The target is a DUF4494 domain-containing protein from Prevotellaceae.

Target sequence: MKYVAAAFAAVAMTLSFSSCSRDLDPDVDSMGWYRCEVTLDNQGSLSEEGVAAFEDAVNAAYGLEHGATHYFSHCTKAYMESNYNATVALSNDKNEIFTKIIAPVVASQGVSDFTVKFAFEEQITSKNAEGEEVKTVKELKSVIYKASDLK

Starting minibinder sequence: SEEKIKKIIKLIKDLIKEMKLMIKAYKRYRDKHKDDDDSEDVKEYKKQLIKDLKFLTKLLIRHIIDILNQ

Here is the predicted structure of the unmutated complex.
């Protein structure tokens, strides 16, 4: 019941914002701007070099170009949420956040007292009172990983 | 097994559906902006689309491996 009502409300709001029937495509109009983002939650004892190593590890682990870890994908909510859910369902020894991000940083920096946030986020575009586009980020789900839990 | 093959086929169908939708969305965006000063925005959208399609392929391979290891 809740999920059906939420899906109906999302479709209704999409239709309410569409003023041209030629632009209507329910499958495309149901798409949004979503990402899964990995950030440092608590730096702990990491130096500035350690933070840079963390950011480099994030870029390498997702196969994204350096500096592209913050970009949003135009996709369905369900697609990006399934990526989030699949990742958080993994045990630490099979989770690439641990094996490809946390582990290399712990090894190179010699510290494990930092924490890492993995968040499913939505970028929402709206207009302010002056008619200017404003982009905001809404966190939909997140989890915190402790580097000290590395096994 | 037969159940594993059915799950893999469904994953492939779902991936193709998502990819078609993402390409359709790009074409609609490109067509709306082909005569505008927004040509750099269209190029950036296309770059992000290509990265997303590559990511979808990696995600599919990971899920197939997980199913085969069950």

All structures and binding outcomes here are computational predictions, and none was measured in an assay.

## Candidate 1

The binder's first helix received two substitutions, L to A at position 15 and A to D at position 25. According to the prediction, the pair made it better at holding the target. Position 15 had no stable target contact before or after. D25 kept the alanine's contact with target M31 and also reached V28, so the longer side chain may have helped, though neither substitution was tested alone. This candidate became the reference, the best design so far.

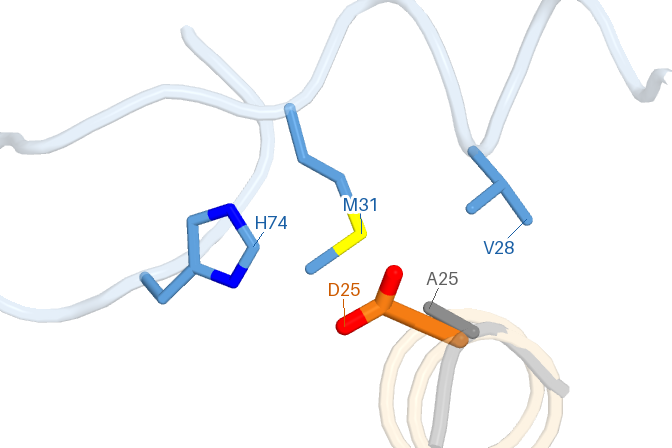
A to D at binder position 25 near target V28, M31 and H74, with the old side chain gray, the new one orange and target residues blue. Only one of the repeated predictions is pictured each time, with dashes for its possible hydrogen bonds; a bond that most other predictions lack is treated as absent in the text.

## Candidate 2

E to V at position 18, in the first helix, was predicted to be strongly detrimental to binding. The glutamate had hydrogen-bonded to the side chain and backbone of target T76 and rested against Y79. Valine's short, nonpolar side chain can make neither bond, which probably explains why no reliable complex emerged. The reference stayed.

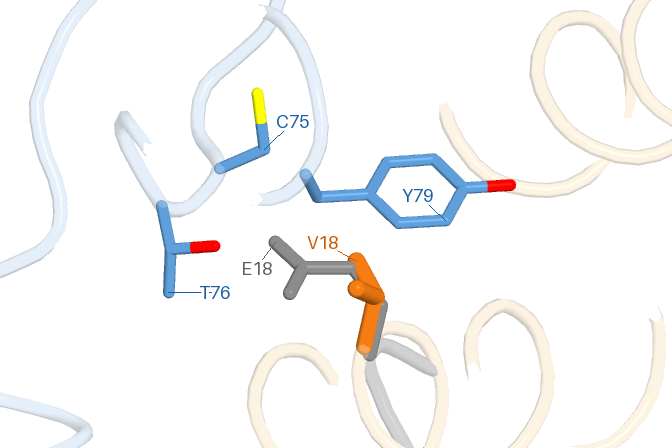
E to V at position 18, overlaid on the earlier pose beside target C75, T76 and Y79.

## Candidate 3

With E to Y at position 18 and K to R at position 20, predicted affinity fell far below the reference. The binder's placement became uncertain. K20 had only grazed target T14 and L15, so the likelier cause was a bulky ring displacing the glutamate's bonds to target T76. Both substitutions were dropped.

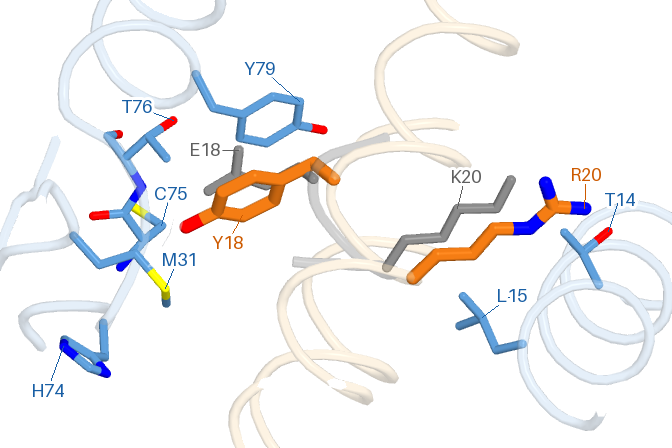
E to Y at position 18 and K to R at position 20, overlaid on the earlier pose near target T14, L15, T76 and Y79.

## Candidate 4

For K to R at position 20 with N to S at position 69, the model returned essentially unaltered binding. R20 settled against target L15, while S69, in the second helix, lost a faint contact with target K94. Binder M22 gained target C75, and binder H63 lost target A86. Neither substitution was kept, but the tolerance of arginine pointed further to tyrosine as candidate 3's problem.

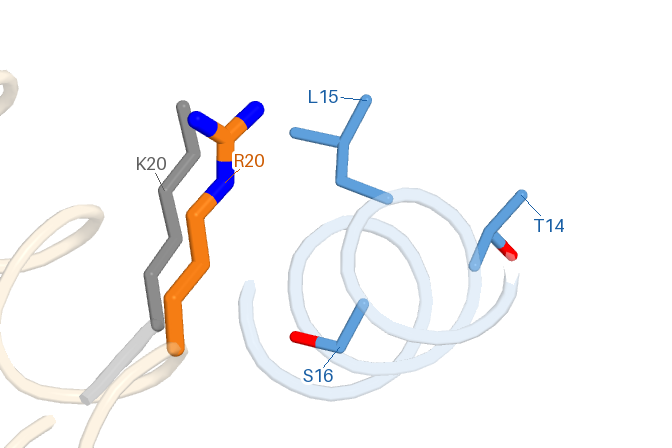
K to R at position 20 beside target T14, L15 and S16.

## Candidate 5

The expected effect of D to H at position 14 and E to Q at position 18 was lower affinity. H14 gained a contact with target Y79, and Q18 kept the bonds to target T76 while lying against C75 and Y79. The contacts did not explain the decline, although each substitution removed a negative charge. The reference was retained.

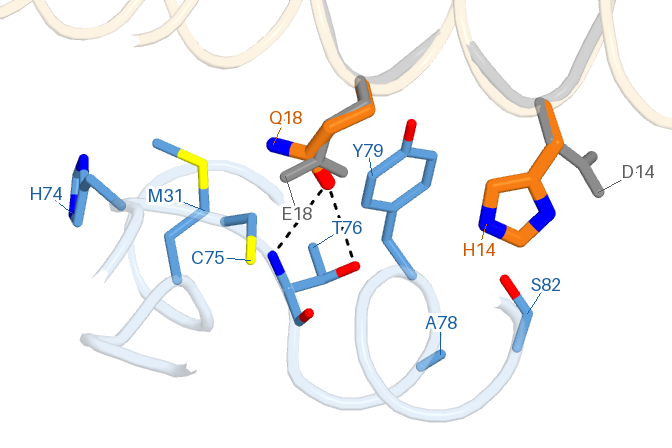
D to H at position 14 and E to Q at position 18 near target C75, T76 and Y79.

## Candidate 6

L to N at position 21 and K to Q at position 24 left the binder much worse at holding the target in the prediction. L21 had leaned on target D27, and K24 had formed a salt bridge with target D25 and touched V28. No dependable pose was found. Losing nonpolar bulk, positive charge or both plausibly hurt at this acidic stretch, and the pair was discarded.

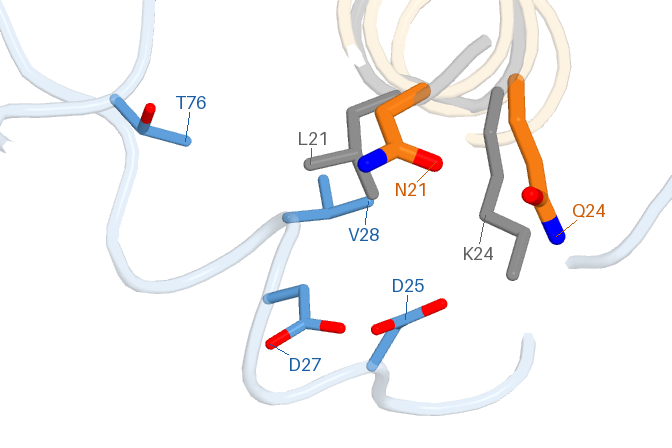
L to N at position 21 and K to Q at position 24, overlaid on the earlier pose near target D25, D27 and V28.

## Candidate 7

For predicted binding, K to W at position 32 was about neutral. Neither side chain made lasting contact with the target, so the large ring apparently had nothing to engage. The reference was unchanged.

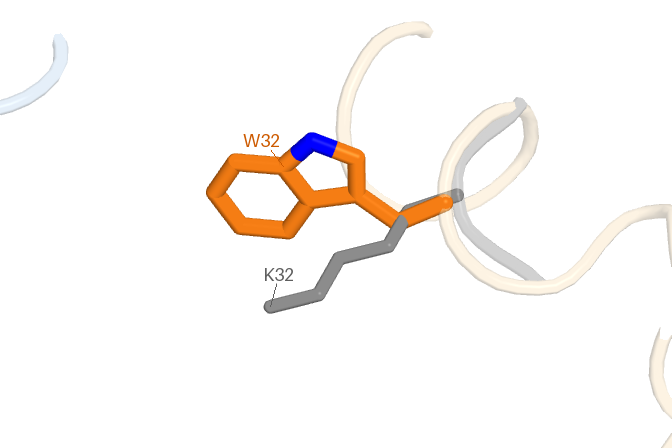
K to W at position 32, with no target residue close enough to draw.

## Candidate 8

E to H at position 18, paired with R to K at position 30, brought a steep decline in predicted affinity. The complex could not be modelled with confidence. R30 had made no stable contact, so suspicion fell on histidine, whose rigid ring may not reproduce glutamate's bonds to target T76. Neither was carried forward.

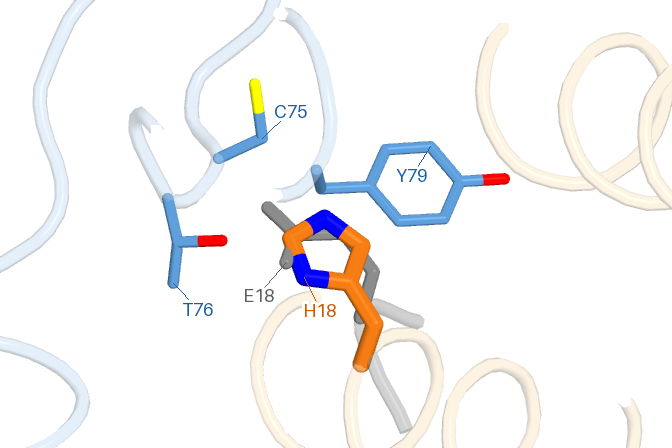
E to H at position 18 beside target C75, T76 and Y79.

## Candidate 9

Modelling D to T at position 14 with R to E at position 28 gave impaired binding. R28 had touched target V28 and formed a salt bridge with target D29, whereas D14 had no steady partner. A glutamate facing D29 could turn attraction into repulsion, but the new pose was unreliable and the threonine may also have contributed. The reference stood.

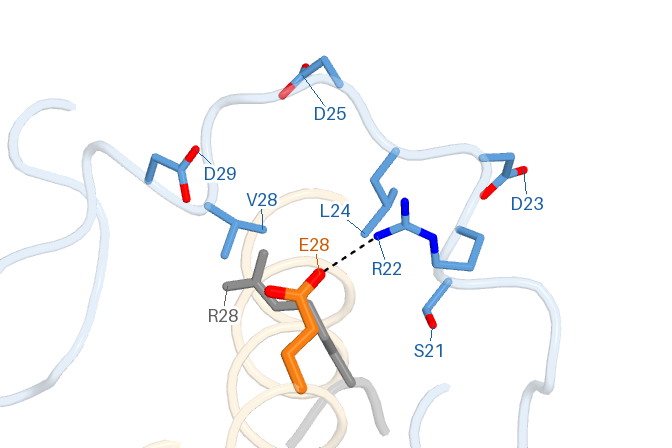
R to E at position 28 near target D23, V28 and D29.

## Candidate 10

In the second helix, Q to Y at position 48 and D to L at position 52 had a strongly detrimental effect on computed affinity. Q48 had lightly brushed target Y71 and F72, and D52 had brushed S73 and H74. Such faint contacts did little to explain the loss of a credible pose, though bulkier, less polar residues may fit poorly there. Both were rejected.

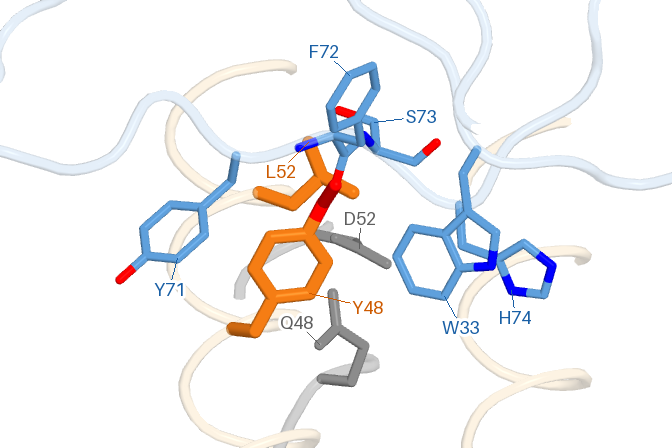
Q to Y at position 48 and D to L at position 52 near target W33, Y71, S73 and H74.

## Candidate 11

D to N at position 66, late in the second helix, was predicted to improve the binder's hold on the target. The aspartate had just reached target L90. Asparagine kept that contact and edged up to target E96, while binder H63 gained a contact with target N83. Removing a negative charge near E96 probably eased repulsion. This candidate became the reference.

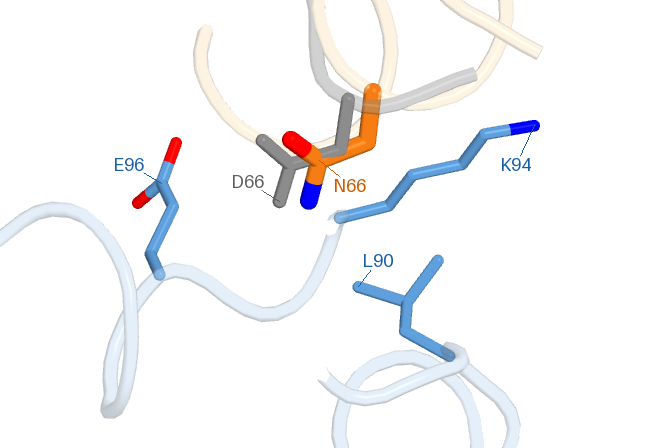
D to N at position 66 near target L90, K94 and E96.

## Candidate 12

R to A at position 28 with K to E at position 51 was very detrimental to modelled binding. R28 had lain along target R22, D23 and V28, bonding to the D23 backbone and pairing with D29. Alanine lost all of this. K51 had rested on target Y71, whereas E51 only skimmed L64, Y71 and the like-charged E65. The pose shifted, with new contacts elsewhere that apparently did not compensate. Either substitution could have mattered, and neither was kept.

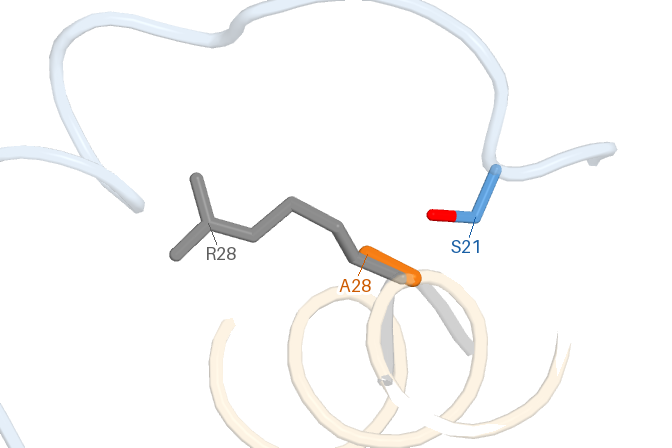
R to A at position 28, with target S21 drawn.

## Candidate 13

E to Q at position 18, now alone, lowered predicted affinity relative to the reference. Glutamine again preserved the bonds to target T76, but the pose moved and binder R62 lost its hydrogen bond to target T87. Those preserved bonds may explain why it fared less badly than valine, while the remaining deficit suggested that charge mattered too. E18 was retained.

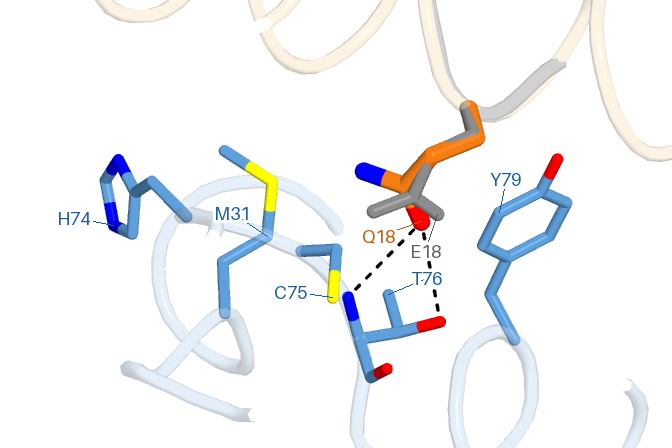
E to Q at position 18 beside target H74, C75, T76 and Y79.

## Candidate 14

The model gave weaker binding for D to K at position 14. Both residues made only marginal contact with target Y79, and the distant bond from binder R62 to target T87 disappeared. Local contacts offered no explanation, though every candidate that removed this negative charge had declined. The aspartate stayed.

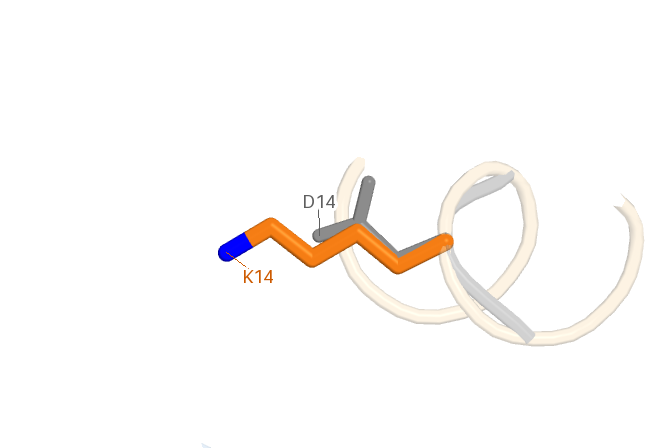
D to K at position 14, with no target residue within drawing range.

## Candidate 15

A to R at position 15 and M to G at position 22 were together expected to reduce affinity. Position 15, which by now lay against target Y79, kept that contact, and binder N66 moved closer to target L90. G22 retained little of methionine's contact with target M31. Glycine's missing side chain and poor helix propensity were plausible causes, but arginine could not be excluded. The reference held.

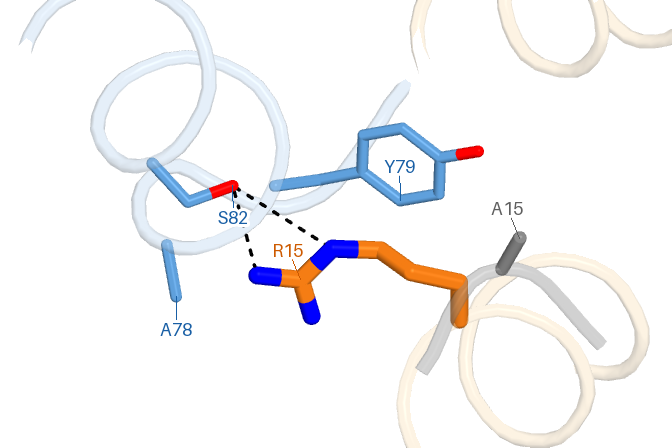
A to R at position 15 near target A78, Y79 and S82.

## Candidate 16

According to the prediction, M to F at position 19 and L to I at position 59 made the binder far better at holding the target. F19 came within light reach of target Y79, where methionine had no stable contact. I59, in the second helix, kept leucine's contact with target N83 and added Y62.

Binder R62 traded its bond to target T87 for one to the A61 backbone, and binder N66 bonded to target E96. Binder Q48 and D52 lost their bonds to target Y71. The new nonpolar shapes may have seated the helices better, though neither substitution could be credited separately. Both were kept.

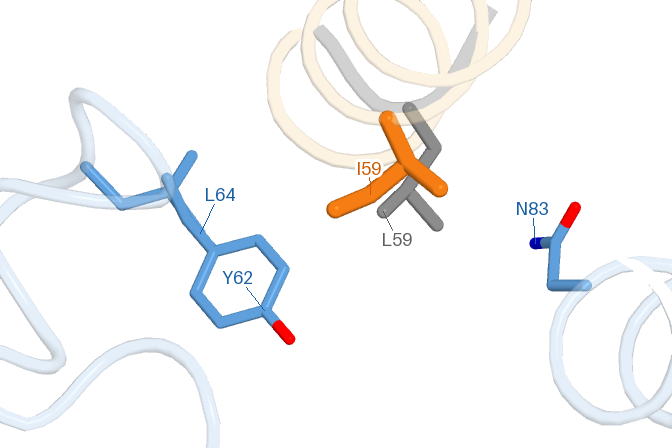
L to I at position 59 near target Y62, L64 and N83.

## Final design

Candidate 16 was the best overall, with a confidently modelled interface and far better predicted binding than the start. It carried A15, F19, D25, I59 and N66.

Final sequence: SEEKIKKIIKLIKDAIKEFKLMIKDYKRYRDKHKDDDDSEDVKEYKKQLIKDLKFLTKILIRHIINILNQ

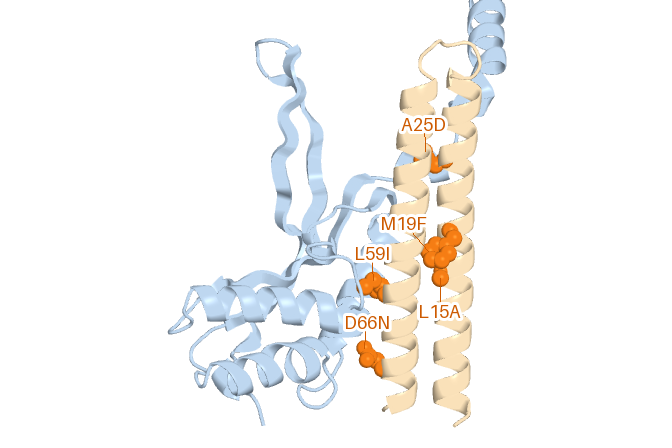
The final complex, with the target pale blue, the binder pale orange and side chains that differ from the start as orange spheres.

## What the predictions favor

On the binder's first helix, the predictions favored glutamate at position 18, bonded to target T76, and even glutamine fell short. They also favored keeping K24 and R28 opposite target D25 and D29, and nonpolar L21 and M22 against target M31, although these were changed only in paired substitutions. Binder D25 ended up bonded to target H74, and A15 and F19 lay by target Y79.

On the second helix, the preferred design had polar Q48, K51 and D52 by target W33 and the Y71 to H74 stretch. It had nonpolar F55, L56 and I59 against target L64, Y79 and Y62, respectively, and R62 and H63 added contacts that were never tested directly. Position 66 did better with a neutral amide than with an acid near target E96.

The predictions argued against replacing binder E18 or D14, removing positive charge opposite the target's acidic residues, placing glycine at position 22, or putting bulkier, less polar residues at positions 48 and 52 together. A large ring at position 32, out of the target's reach, offered no predicted gain.